The target was a DUF4298 domain-containing protein from an unclassified Streptococcus.

Target sequence: MEVSKLKKLQKMEEAYAAFLPHLEAFSRELEQFQEAYQEYAQLREYYGSEDWWSLSEELSEDYKCGVLSQDRLYNLIQDHDELIADLLELSHRMYRNR

Starting minibinder sequence: DDNDDIVAFLFSEAIKVVKAIMPVNFLIHPARIYKKKKKDDDDDDIDAIIKALKKIRSKLEKLLESLLSLLISIISQ

Structure prediction before any mutation:
Amino acid sequence: MEVSKLKKLQKMEEAYAAFLPHLEAFSRELEQFQEAYQEYAQLREYYGSEDWWSLSEELSEDYKCGVLSQDRLYNLIQDHDELIADLLELSHRMYRNR
Amino acid sequence: DDNDDIVAFLFSEAIKVVKAIMPVNFLIHPARIYKKKKKDDDDDDIDAIIKALKKIRSKLEKLLESLLSLLISIISQ
Repeated sequence: MEVSKLKKLQKMEEAYAAFLPHLEAFSRELEQFQEAYQEYAQLREYYGSEDWWSLSEELSEDYKCGVLSQDRLYNLIQDHDELIADLLELSHRMYRNR
Repeated sequence: DDNDDIVAFLFSEAIKVVKAIMPVNFLIHPARIYKKKKKDDDDDDIDAIIKALKKIRSKLEKLLESLLSLLISIISQ
């Protein structure tokens, strides 16, 4: 019996045990992300809307917080769009290894 | 085998388009903030810039939708 074949088998068992938890966690988080995604869609439509601009003008600077700040929704959208590119890049790599 | 080459091309083009949209959004946001703060005769020049950027973004978004639709059609088989 070749010891090199048994060592390779052991290495593959270790790789399986190391990878499987990440696959399962990513699948679960992806499902939760999809369930939450309509919240992002609402925020994206709100950003730069007439209500968004009107409230930003009418409220004093002390009450401009959260989604009315100039940068908060902008940064969310930028992070979201960067994630789109990251997911496409990962999806292509996964497809190559299918 | 032939689908792998087409899929690779479509992924590459889709990623390029997403990365092209991000700088356009980066320019639109400051231009809108600048317009709000000025509220004077400079508005016409800023409006033209914002309109041009929005037109570019719309074209890129339509291209992205087409690339993704085709990619999904191929992969979903």

Every structure and binding outcome here is a prediction from a modeled interface, not a measurement.

The first candidate, D4→E in the binder's first helix, ranked about the same as the starting design, which remained the parent sequence. D4 had formed a salt bridge with target R98, whereas the longer glutamate only grazed it. That charge pair therefore seemed to contribute little.

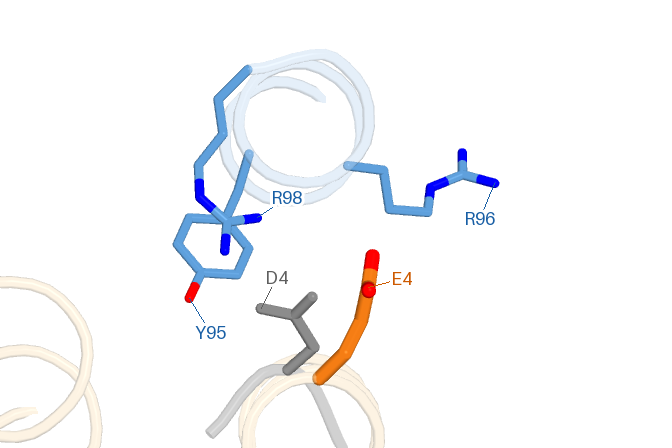
D4→E, with the old side chain in gray, the new one in orange and target Y95, R96 and R98 in blue. These views use one predicted model apiece and draw its polar contacts as dashes; some don't hold up in repeat predictions, and the text doesn't count them.

Combining F11→K and I15→T in the first helix with R57→I in the second ranked far worse. Lysine gained a salt bridge to target E89 but lost S91, and threonine gave up most of I15's packing against target L88 and E89. Isoleucine removed a positive charge near target R44, and the binder shifted overall. Lost hydrophobic packing was a plausible cause, though no mutation could be blamed individually.

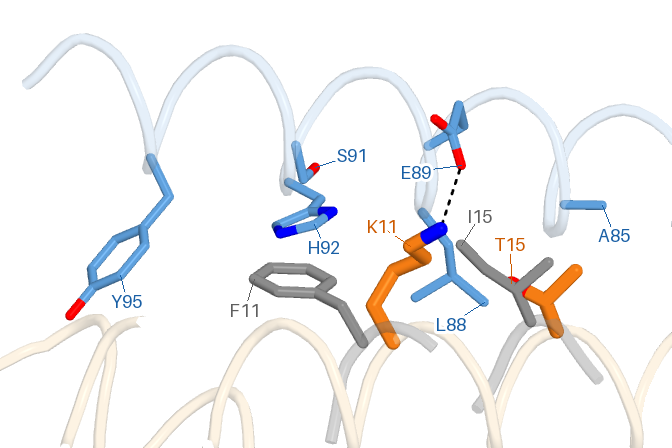
F11→K and I15→T near target L88, E89, S91 and H92.

K39→R, in the binder's loop, was predicted to be harmless but was not kept. Lysine had only brushed target E57, and arginine found no stable partner. Some packing against target Y47, W53 and Q70 disappeared elsewhere without apparent cost.

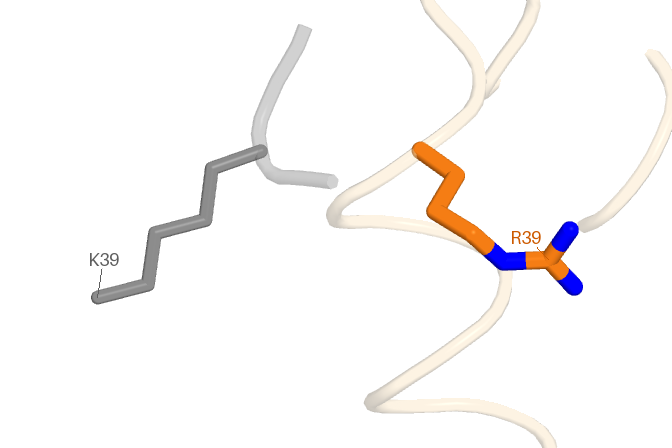
K39→R, with the old binder laid onto the new pose and no target residue close enough to draw.

With V18→R in the first helix, the design ranked far worse. Valine had rested against target I84 and A85, and the mutant could not be placed reliably on the target. A long, charged side chain probably suited this small nonpolar patch poorly.

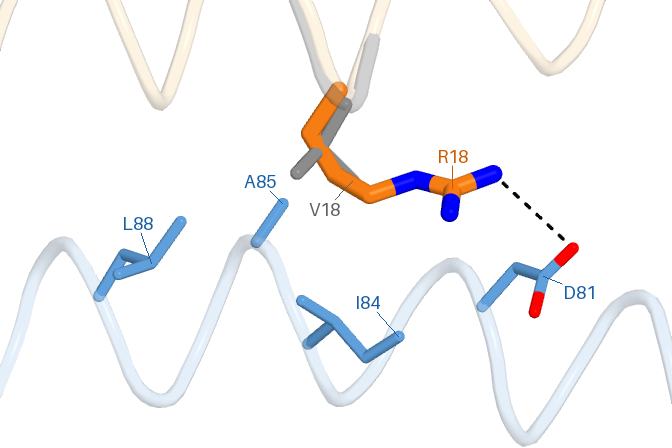
V18→R beside target D81, I84, A85 and L88.

The next candidate carried F11→N, F26→I and R57→G, a set predicted to be very harmful. In the parent sequence, F11 had covered target L88, S91 and H92, while F26, further along the helix, met target Y74. No dependable binding pose remained. Removing both aromatic rings may have outweighed any relief from removing the charge near target R44.

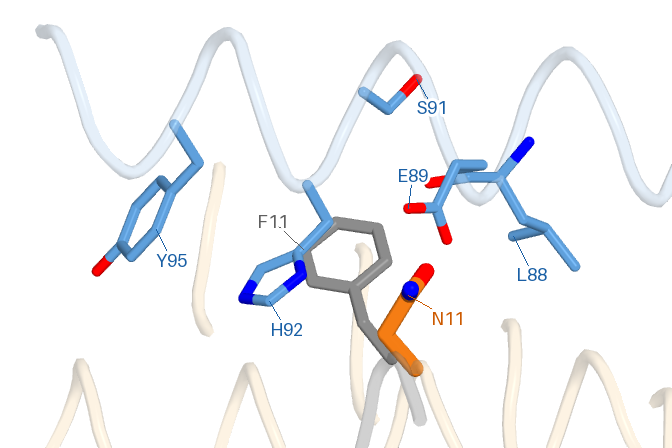
F11→N with target L88, E89, S91, H92 and Y95.

A14→Y, also in the first helix, ranked far worse. Alanine had made only glancing contact with target L88, and the tyrosine version had no trustworthy placement. There may have been too little room for a large ring.

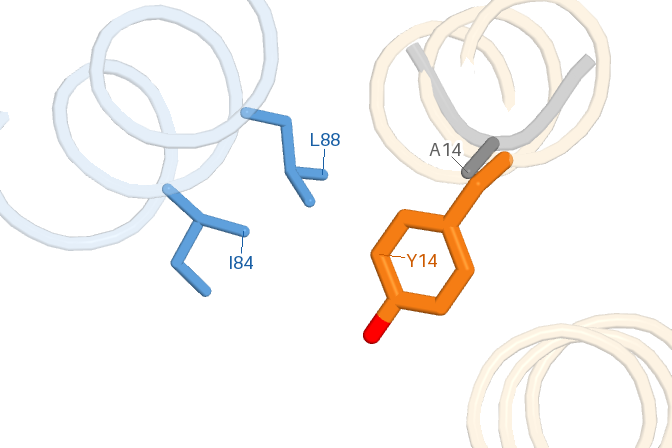
A14→Y next to target I84 and L88.

At the same position, A14→S left the ranking essentially unchanged and was not retained. Serine skimmed target L88 as alanine had, although some distant packing on target W53 and Q70 was lost. The contrast with tyrosine suggested that size mattered more here than a hydroxyl group.

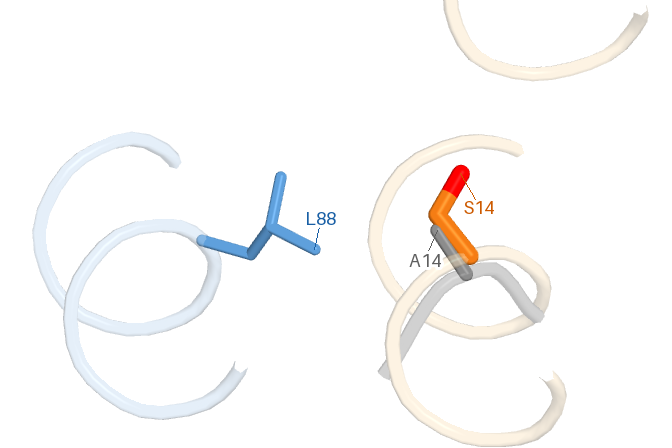
A14→S next to target L88.

P30→L, I33→K and K35→R, toward the end of the first helix, together ranked better and entered the parent sequence. K33 gave up isoleucine's contact with target W53, kept Q70 and formed a salt bridge with D71, while R35 settled against target W53. Binder H29 gained a hydrogen bond to target D71 but lost packing on Y47, and the backbone of binder M22 gained a hydrogen bond to target Q78. Position 30 had no lasting contact in either form, though replacing proline may have steadied the helix. The credit belonged to the set as a whole.

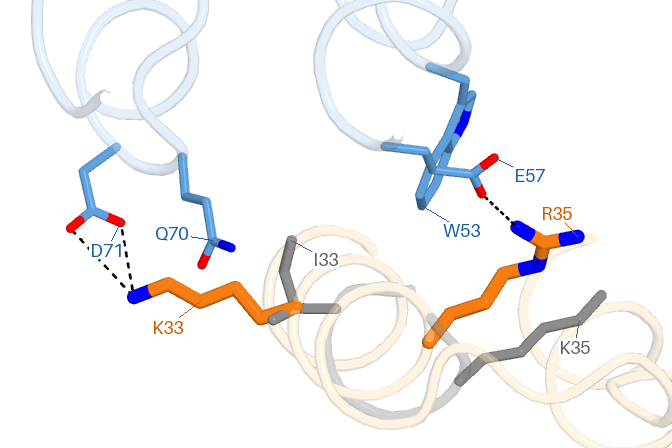
I33→K and K35→R among target W53, E57, Q70 and D71.

Against this new parent sequence, F11→L ranked worse. Phenylalanine had spanned target L88, S91 and H92, but leucine reached only H92, and binder I75 lost target Y95. New contacts from binder D4 and A8 did not compensate. The position appeared to need the breadth of the ring as well as its hydrophobicity.

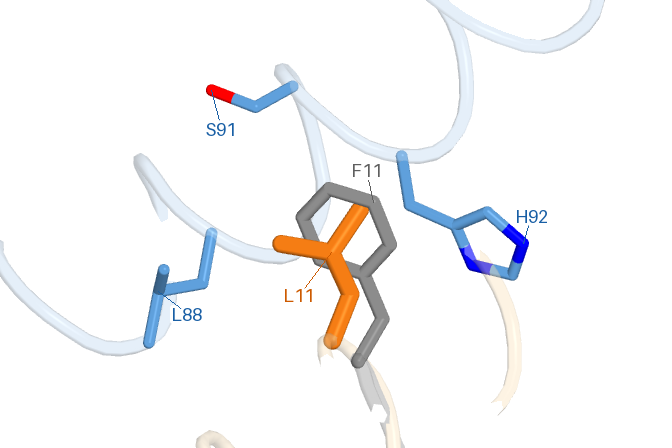
F11→L facing target L88, S91 and H92.

A candidate with A8→I, K19→D and F26→M, all in the first helix, ranked far worse. Isoleucine added packing on target H92 and R96, and aspartate, like lysine, hardly reached target A85. Methionine lost the ring's firm contact with target Y74. That loss, or a negative charge near an acidic stretch of the target, could have been responsible.

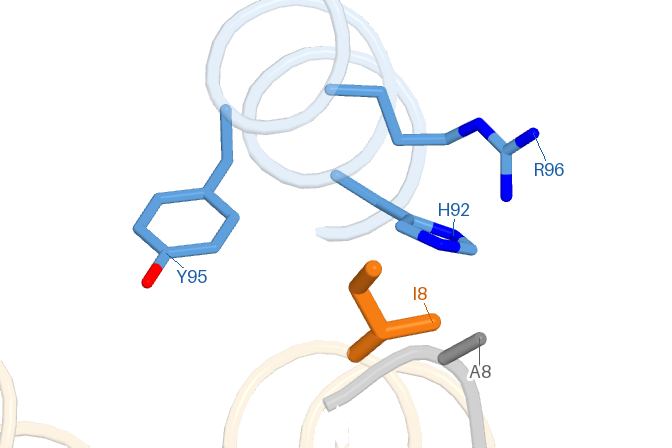
A8→I near target H92, Y95 and R96.

K19→Y was predicted to be harmless, and the parent sequence stayed as it was. Tyrosine lay against target A85 more fully than lysine had, but binder V18 lost target I84 and binder K36 lost a hydrogen bond to the backbone of target S56. The gain and losses may have canceled.

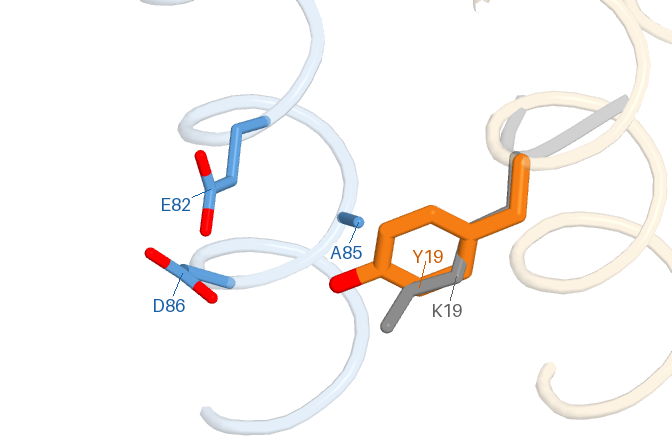
K19→Y alongside target E82, A85 and D86.

R32→F, late in the first helix, was predicted to be helpful and was carried forward. Arginine had leaned on target Y47 and W53, and phenylalanine kept both while adding G48 and W52. An uncharged ring probably fitted this aromatic cluster better, enough to outweigh losing the hydrogen bond from binder K36 to the backbone of target S56.

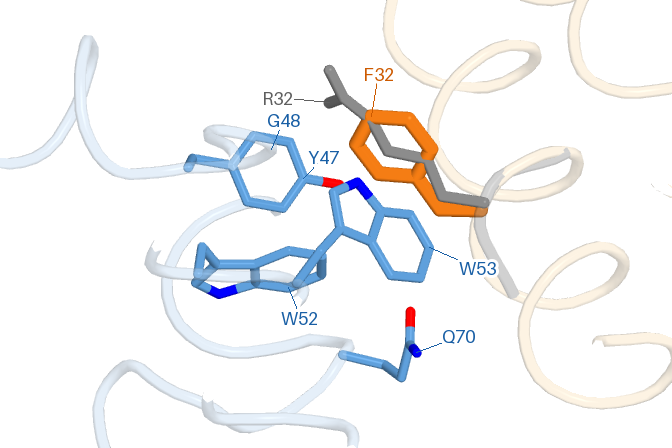
R32→F among target Y47, G48, W52 and W53.

Made on that parent sequence, H29→V ranked far worse. Histidine had hydrogen-bonded to target Y47, D71 and the backbone of Q70. Valine touched target Y47 and Y74, but its side chain could form no such bonds, and binder V18 and M22 also lost contacts. Nonpolar packing seemed a poor substitute for this polar network.

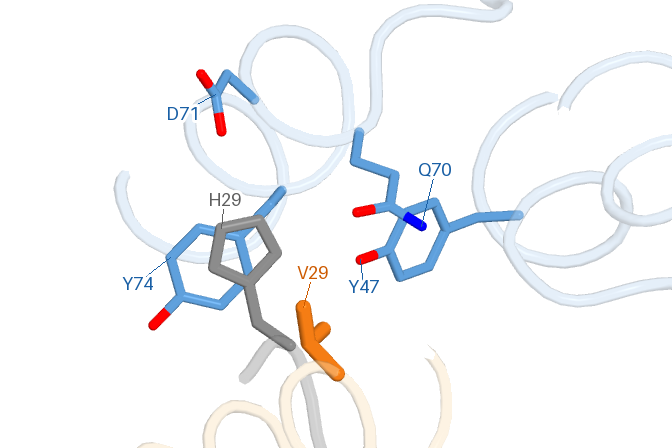
H29→V with target Y47, Q70, D71 and Y74.

Together, H29→L, F32→M and R57→H were predicted to be very harmful. Leucine retained only target Y74, methionine retained only target W53, and histidine at 57 eased the like-charge pairing with target R44. The missing hydrogen bonds at 29 echoed the valine result, although reduced coverage of the aromatic cluster may also have contributed.

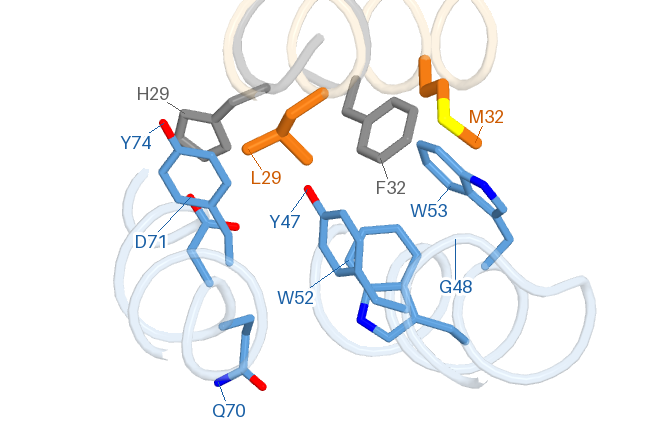
H29→L and F32→M near target Y47, W52, W53, D71 and Y74.

N25→E, in the first helix, ranked level with the parent sequence and was not adopted. A hydrogen bond to target D81 gave way to a salt bridge with R44 and packing against Y74 and I77, apparently an even exchange.

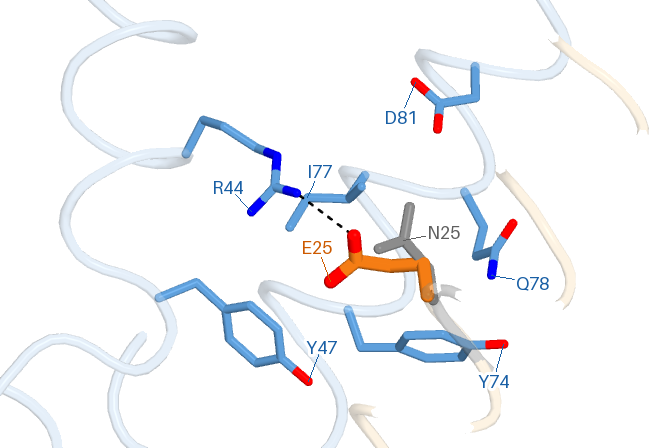
N25→E amid target R44, Y74, I77 and D81.

The candidate bearing A14→N, F32→I and R35→L ranked far worse. It yielded no credible pose, so new contacts could not explain the result. Crowding near target L88, loss of the ring at 32 and loss of arginine's contact with target W53 were all possible causes.

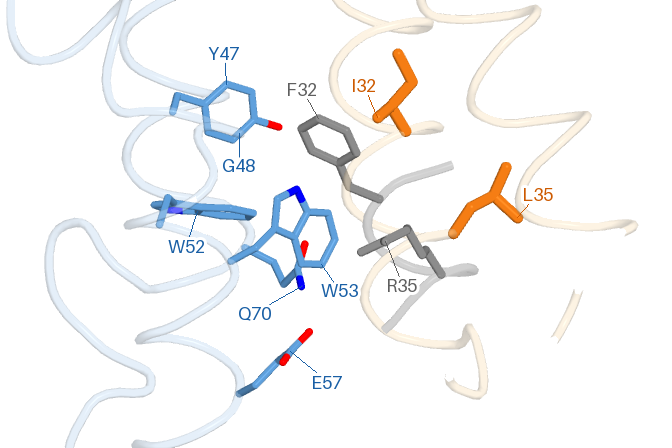
F32→I and R35→L, with the variant laid onto the earlier design's pose, near target Y47, W52, W53 and E57.

V18→R, M22→Y and K36→Y, spread along the first helix, ranked far worse in combination. This time arginine was accommodated and formed a salt bridge with target D81, while Y36 added contact with target S56 and a hydrogen bond to K64. However, Y22 lay against target Q78 without M22's backbone hydrogen bond or its packing on D81 and E82, and binder F26 lost target Y74. Since V18→R had been harmful alone, it was a likely contributor despite its new contacts.

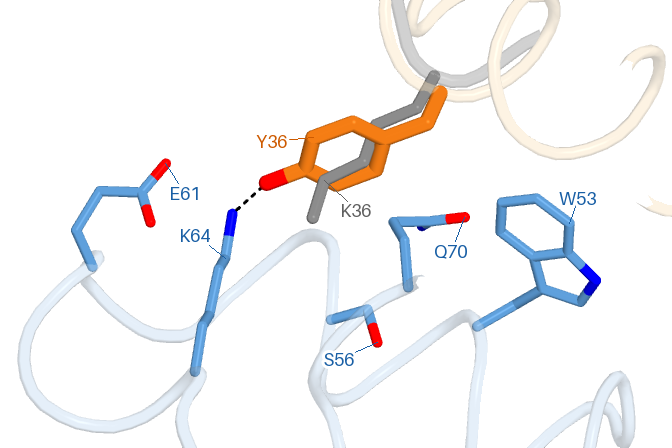
K36→Y beside target W53, S56, K64 and Q70.

The best design overall carried P30→L, R32→F, I33→K and K35→R. It ranked far better than the start, and its interface was predicted with confidence.

Final sequence: DDNDDIVAFLFSEAIKVVKAIMPVNFLIHLAFKYRKKKKDDDDDDIDAIIKALKKIRSKLEKLLESLLSLLISIISQ

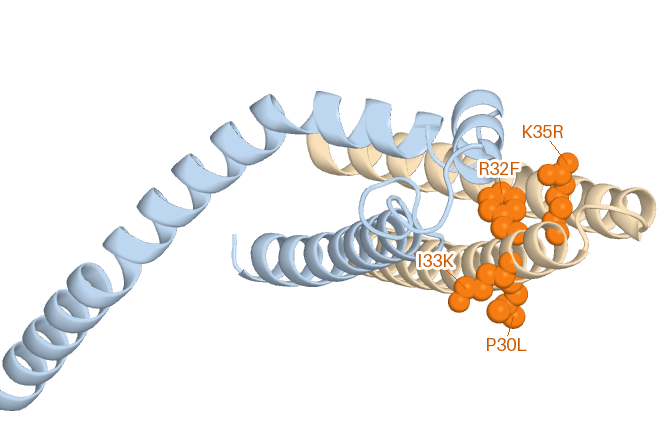
The whole final complex, with the target in pale blue, the binder in pale orange and side chains that differ from the start as orange spheres.

The predictions favored a long binder helix with aromatic and polar anchors: phenylalanine at 11 across target L88, S91 and H92, histidine at 29 bonding to target Y47, Q70 and D71, and phenylalanine at 32 against target Y47, W52 and W53. Between them, they favored a small residue at 14 and a compact nonpolar one at 18. Support for M22, F26 against target Y74, K33 paired with target D71 and R35 against target W53 came only from combined mutations. Binder positions 4, 19, 25 and 39 tolerated the single substitutions tried. The changes to avoid were bulk at 14, a long charged side chain at 18, an aliphatic residue at 29, and removal of the rings at 11 or 32.